# A nanobody against a bacterial VOC domain-containing protein

Target, a VOC domain-containing protein: MKIKGIVWLGTRTDRFEQMTDFCRDLLGLSQRLLEPGFAVFDLPNGDVLEVFGPQQSVNAFMDHPVAGFLVDDIAAARCEMEAKGIEFIVPIHGDFDDYRWTHFRAPDGFVYELTYSTSHPAIAE

Starting nanobody, numbered sequentially along the chain: QVQLQESGGGLVQAGGSLRLSCAASGNSSSFRRMGWYRQAPGKEREFVAAIFWDGGTLYADSVKGRFTISRDNAKNTVYLQMNSLKPEDTAVYYCASDYGDYWGQGTQVTVSS

In silico complex, binder last:
């Protein structure tokens, strides 16, 4: 497998408004989406920061910020990692635009994301 | 590419119900999120409801308890059941995939008093 970068950060918090204000107003990130309990911010290099509030049920396992690794082939990367004893906690998910992701438990005991996106600049190279 | 097509809009009296549909065509698989938005004349587009790949839902406060979003994965279709409709619900309703990457053309909902 080939790691192309850490391109996603997700954070789940009951301080949703404070965190979204921080991302938009202090960090100056472009707010792609804001709704009750879910926000999406774009970074200049094509990376993404997502904020989850208490109303949001997805990614309920998140009790800490989660980093996502971009890979060139998510199925092959998962297979290689599983062969080395890495536990994956969800299947590979995907949508219509070739965005795919899954979550695994790293040796530090925390959950991380494995991500593939056809639109990220590091894949388009 | 994904194409989204809304249907089910129309004219209804206050207190009535409508069911909107958003059919997605193109590659299959789970969407991360499908959402409904609406825009009344002279107003900004506003969030209405969203459904996520795990079945989780979010609603704007103005529609909570009256509207229900659901998904039929076999038909690749998302529904918005709108009950107890009010004149202020009058708008063009749009569905959007994921985080606004793909949008439908819109369907008009008009609620008469």
């Amino acid at each position: 497998m080939k790691i192309k970068g850490i391109v996603w950060l997700g954070t789940r918090t009951d301080r949703f408004e404070q965190m979204t204000d921080f991302c938009r107003d202090l960090l100056g990130l472009s707010q792609r989406l804001l709704e009750p309990g879910f926000a999406v911010f774009d970074l200049p290099n094509g990376d993404v920061l997502e904020v989850f509030g208490p109303q949001q049920s997805v990614n309920a396992f998140m009790d800490h910020p989660v980093a996502g690794f971009l890979v060139d082939d998510i199925a092959a990367a998962r297979c290689e990692m599983e062969a080395k004893g890495i536990e994956f906690i969800v299947p590979i998910h995907g949508d219509f635009d070739d965005y795919r992701w899954t979550h695994f438990r790293a040796p530090d005991g925390f959950v991380y994301e494995l991500t593939y996106s056809t639109s990220h600049p590091a894949i388009a190279e | 590419q994904v194409q989204l097509q809304e249907s089910g809009g129309g004219l209804v009296q206050a207190g009535g119900s409508l069911r909107l549909s958003c059919a997605a065509s193109g590659n299959s698989s789970s969407f991360r999120r499908m959402g409904w938005y609406r825009q009344a004349p002279g107003k900004e587009r506003e969030f209405v409801a969203a459904i996520f790949w795990d079945g989780g839902t979010l609603y704007a406060d103005s529609v909570k308890g009256r509207f229900t979003i659901s998904r039929d994965n076999a038909k690749n279709t998302v529904y918005l059941q709108m009950n107890s409709l009010k004149p202020e619900d009058t708008a063009v309703y749009y569905c959007a995939s994921d985080y606004g990457d793909y949008w439908g053309q819109g369907t008009q909902v008009t609620v008469s008093s």

All structures and outcomes here are predictions, and none rests on a measurement.

## CDR1 and CDR3 near the acidic loop

The first variant is S30A/Y102R. Binder S30 grazes target G94 and D95, while Y102 makes no lasting contact. The predicted outcome is a large loss of affinity. No reliable pose emerges, and the original contacts do not explain why.

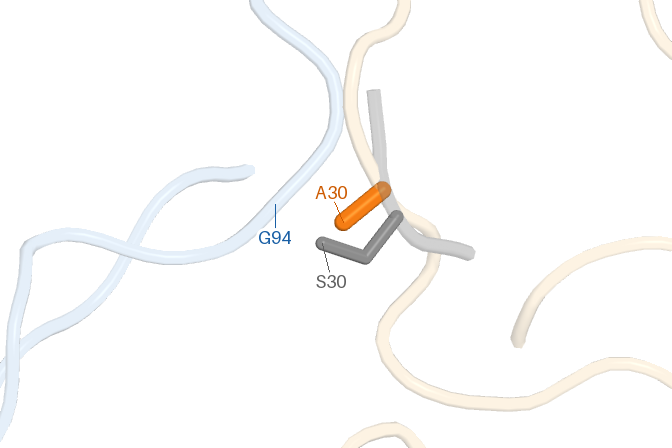
S30A near target G94, with the old side chain gray, the new one orange and target residues blue. Dashes in these pictures mark polar contacts in a single prediction; the text goes by what most predictions agree on, which may be fewer bonds.

In D98G/Y102E, binder D98 starts close to the similarly charged target D95, and Y102 has no steady partner. Taken together, the mutations are predicted to favor binding, and this becomes the working design. Neither new residue holds a contact, and binder R32 now lies near target R32. Relief of repulsion between the aspartates may explain the gain, though neither mutation is tested alone.

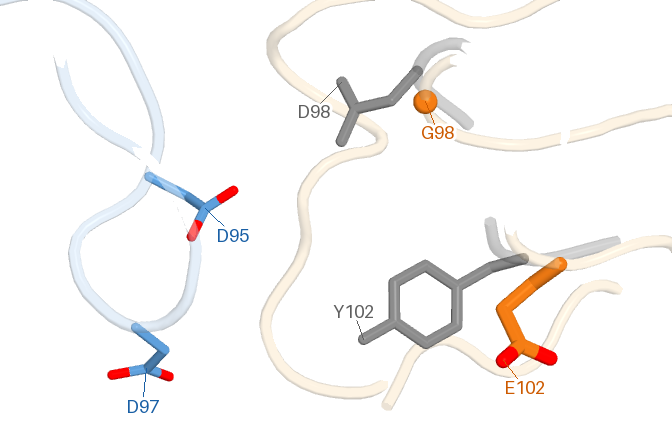
D98G/Y102E with target D95 and D97.

## CDR1 and CDR2 along the strands and loops

S28T/R33Y/D54F alters three binder residues. S28 brushes target D95, R33 lies against target L33 and F38 and forms a salt bridge with E35, and D54 hydrogen-bonds to target S57 and rests on V58. With these mutations, computed binding comes out much weaker than for the working design. The pose is uncertain, plausibly because aromatic rings reproduce neither polar interaction.

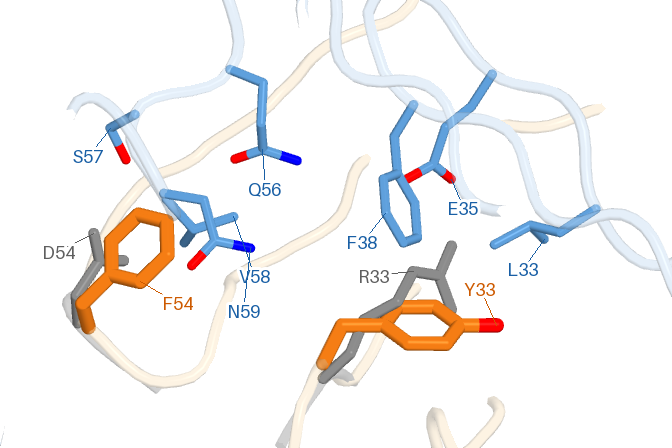
D54F/R33Y laid onto the earlier pose, with target L33, E35, F38 and Q56 to N59.

S29N/F52N changes binder S29, which makes a backbone hydrogen bond to target D95, and F52, which nestles against target F38, Q56 and V58. Against the target, this variant is predicted to perform far worse than the working design. It finds no dependable pose, perhaps because a small polar amide cannot cover the surface that phenylalanine does.

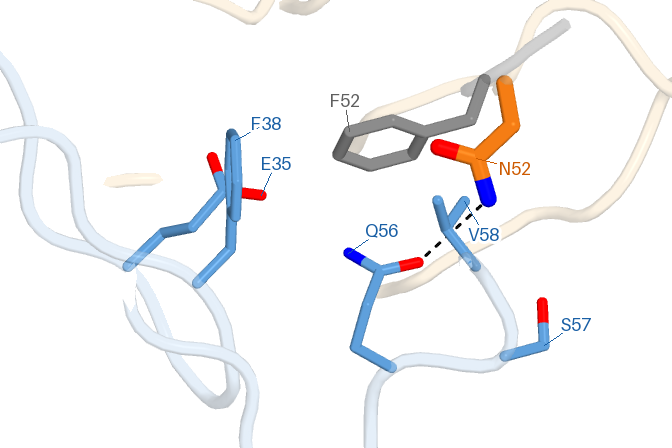
F52N with target E35, F38, Q56, S57 and V58.

S29I/T57V revisits binder S29, with its backbone bond to target D95, and changes T57, which has no regular contact. If these mutations are made, the binder is expected to bind much worse. The model cannot place it reliably. Branched isoleucine might distort CDR1, but the contacts leave the cause open.

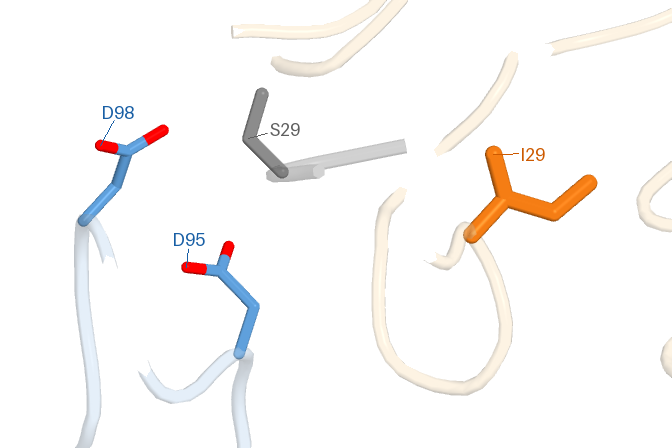
S29I laid onto the earlier pose, with target D95 and D98.

## The aromatic center and its neighbors

F52M/W53E/Y99F changes three binder aromatics. F52 meets target F38, Q56 and V58; W53 meets target V58, H93 and W101; and Y99 meets target L33, F38, V40 and E50. The binder bearing these mutations falls far short of the working design in prediction. No convincing pose forms. Removing two rings and putting a charge beside target W101 probably undermines the packing.

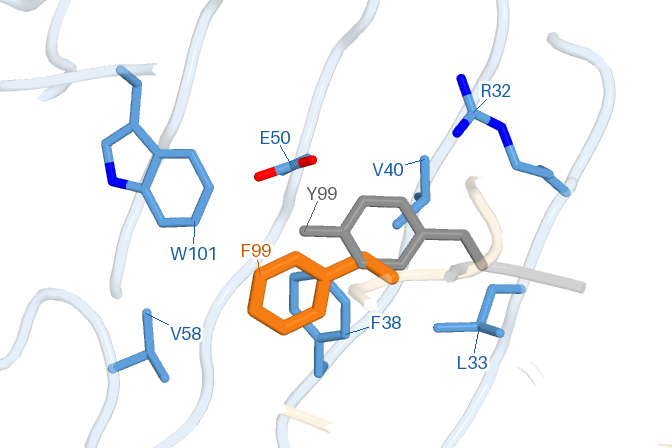
Y99F with target R32, L33, F38, V40, E50, V58 and W101.

In A50Y/F52A/L58N, binder A50 just reaches target E35, F52 covers target F38, Q56 and V58, and L58 leans on target E35, Q55 and Q56. The prediction is a large drop in affinity. With no settled pose, the cause is speculative: alanine and asparagine give up nonpolar surface, while tyrosine may crowd position 50.

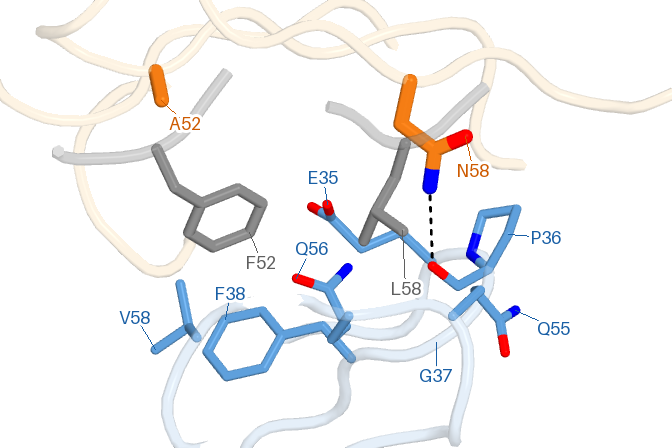
L58N/F52A with target E35 to F38, Q55, Q56 and V58.

R33Y/Y99L changes two binder residues that share target L33 and F38. R33 also pairs with target E35, and Y99 reaches target V40 and E50. Together, the mutations appear to disfavor predicted binding strongly. The pose is unresolved, possibly because the salt bridge is gone and leucine fits the strands less well than tyrosine.

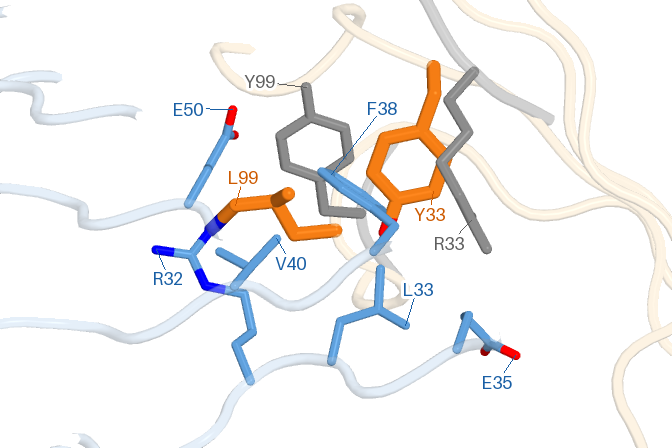
Y99L/R33Y with target R32, L33, E35, F38, V40 and E50.

## CDR1 between target E35 and D97

In N27R/R33Q/G56D, binder N27 starts hydrogen-bonded to target D97, R33 bridges to target E35, and G56 skims target S57. With these mutations, modelled binding comes out far weaker. There is no trustworthy pose. Glutamine is polar but neutral, so the missing charge at 33 is again a suspect.

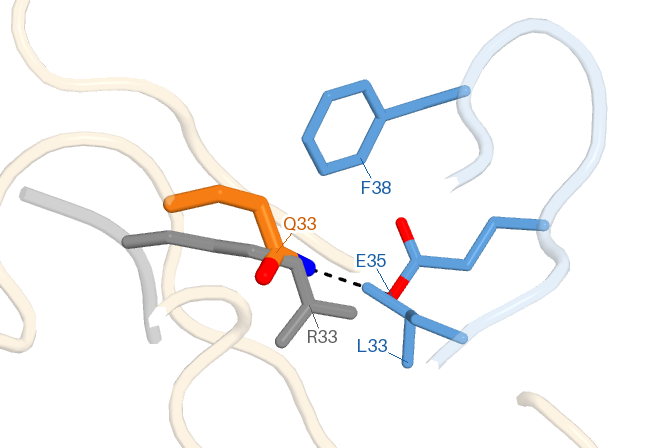
R33Q with target L33, E35 and F38.

S28T/S29F/R33Y alters binder S28 and S29, both at target D95, and R33, the partner of target E35. This variant is predicted to perform much worse than the working design. It also lacks a clear pose. Every replacement of R33 so far accompanies a large loss, suggesting that arginine matters, although other mutations are always present.

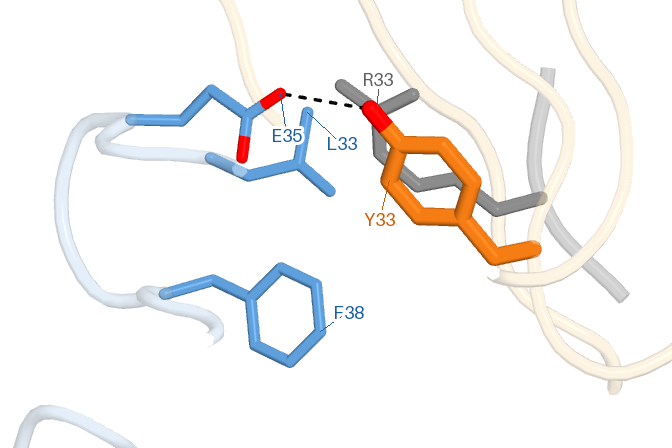
R33Y with target L33, E35 and F38.

## The interface margins

S30A/G100L changes two binder residues without steady target contacts. If these mutations are made, the binder is expected to bind better, and the variant becomes the working design. A30 remains free, but L100 settles against target L33, so added hydrophobic packing is a likely contributor. Binder F31 gains contact with target F96, and framework Y37 hydrogen-bonds to target E35, which L58 leaves. The two R32 residues also separate. Evidently S30A, present in the first variant too, is not always harmful.

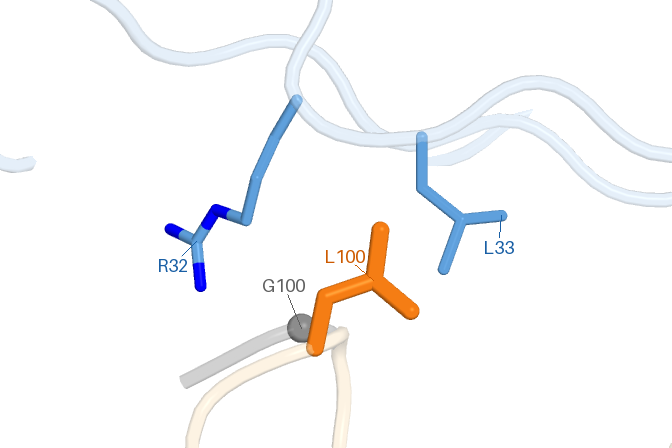
G100L with target R32 and L33.

In S28R/A50P/D54R, binder S28 lightly touches target F96, A50 lightly touches target E35, and D54 engages target S57 and V58. The binder bearing these mutations greatly underperforms the working design in the model. Its placement is unreliable. Proline may disturb the binder's strand, and arginine, like phenylalanine earlier, may be too large to replace D54.

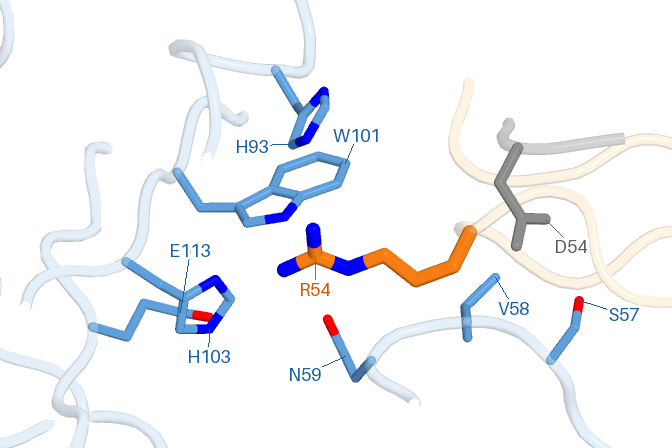
D54R laid onto the earlier pose, with target S57, V58, N59, H93, W101, H103 and E113.

S29D/D101E changes binder S29, now without a steady contact, and D101, which only grazes target R32. The predicted outcome is essentially unchanged affinity, so the working design stays. E101 forms a salt bridge with target R32, but D29 approaches the negative target D98, and binder F31 loses target F96. These effects may cancel.

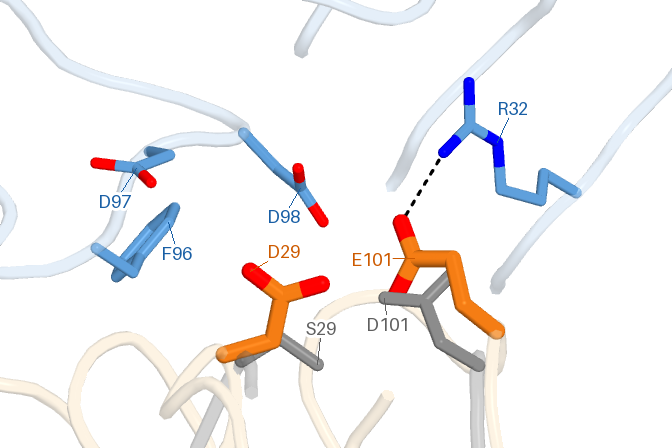
S29D/D101E with target R32, F96, D97 and D98.

In F31V/Y59I, binder F31 starts against target G94 and F96, and Y59 brushes target P36. As a pair, the mutations appear neutral for predicted binding and are not kept. V31 only skims target D95, while I59 retains the light contact with target P36. Neither ring seems essential.

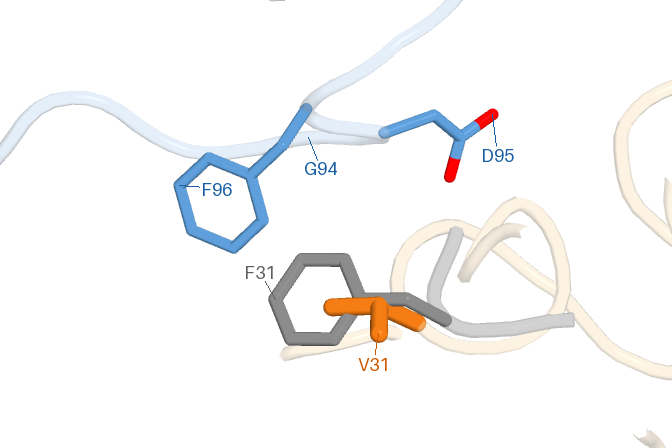
F31V with target G94, D95 and F96.

## CDR2 and CDR3 around target F38 and Q56

In W53Q/L58K/Y99W, binder W53 rests on target V58, H93 and W101, and L58 on target Q55 and Q56. Binder Y99 covers target F38 and V40 and hydrogen-bonds to E50. With these mutations, computed binding comes out much weaker. No firm pose remains. Glutamine probably cannot replace the broad ring at 53, and tryptophan at 99, like phenylalanine and leucine, lacks tyrosine's hydroxyl.

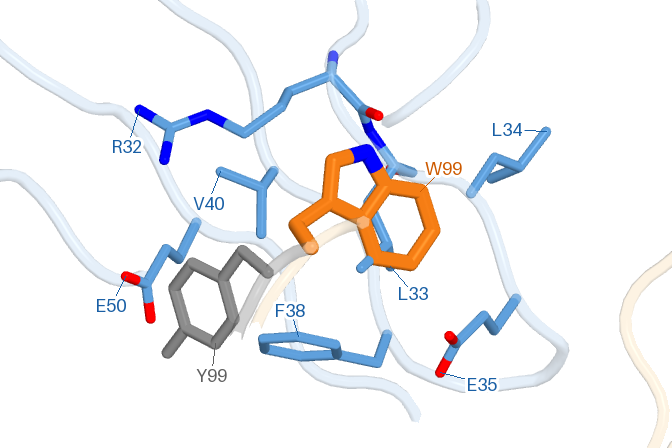
Y99W laid onto the earlier pose, with target R32 to E35, F38, V40 and E50.

G56A/L58F changes binder G56, at the edge of target S57, and L58, against target Q55 and Q56. This variant is predicted to perform far worse than the working design. A56 still grazes target S57, and F58 keeps target Q56 but loses Q55. Binder R33 gains target F38, and binder Y99 gains target R32. These modest shifts do not explain so large a loss.

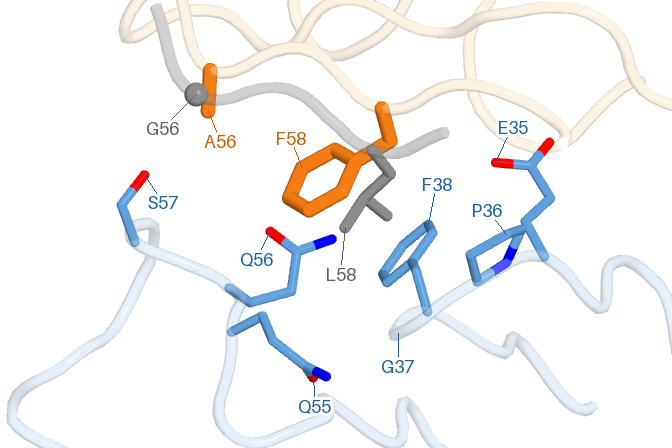
L58F/G56A with target E35 to F38 and Q55 to S57.

## Contacts along target G94 to D98

In S29G/F31Q/E102R, binder S29 and E102 have no steady partners, and F31 lies on target G94 and F96. If these mutations are made, the binder is expected to bind better, and they are carried forward. G29 makes a backbone hydrogen bond to target D95, Q31 lies against that same aspartate, and R102 forms a salt bridge with target D98. Binder N27 also meets target D97. Polar and positive groups plausibly suit this acidic loop, though no mutation is isolated. R102 also featured in the first variant, where binder D98 was still present, so its value may depend on context.

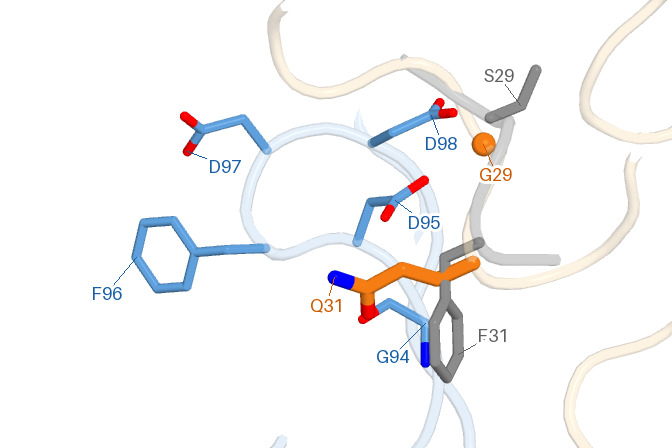
F31Q/S29G with target G94, D95, F96, D97 and D98.

## What the target wants

The best design overall carries S29G/S30A/F31Q/D98G/G100L/Y102R relative to the start. It is predicted to bind far better, with a confidently modelled interface.

Final nanobody: QVQLQESGGGLVQAGGSLRLSCAASGNSGAQRRMGWYRQAPGKEREFVAAIFWDGGTLYADSVKGRFTISRDNAKNTVYLQMNSLKPEDTAVYYCASGYLDRWGQGTQVTVSS

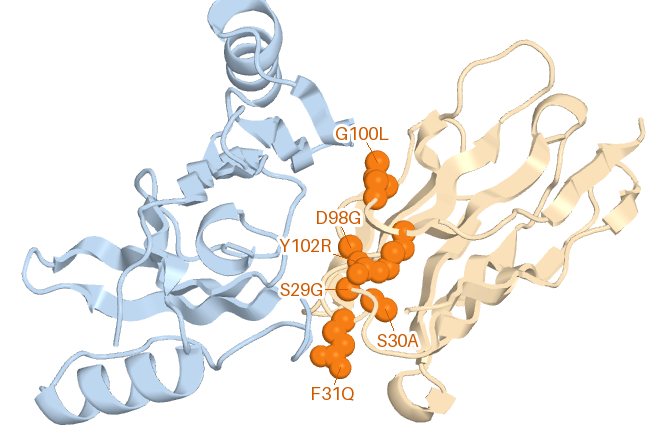
The final complex, with the target pale blue, the binder pale orange and changed side chains as orange spheres.

The predictions favor an aromatic center: binder F52 against target F38 and V58, W53 against target H93 and W101, and Y99 over target F38 and V40 with a hydrogen bond to E50. Around it, they favor positive R33 opposite target E35, short polar D54 at target S57, and leucines at binder 58 and 100, against target Q55 and Q56 and target L33 respectively. At the edges, binder D101 pairs with target R32, while small residues at 29 and 30, polar Q31 and positive R102 suit the acidic target loop.

The predictions argue against placing acids near target D95 and D98, adding bulk at binder 29 or 50, and replacing binder R33, F52, W53, D54, L58 or Y99. Because every variant combines mutations, these preferences for individual positions remain inferences.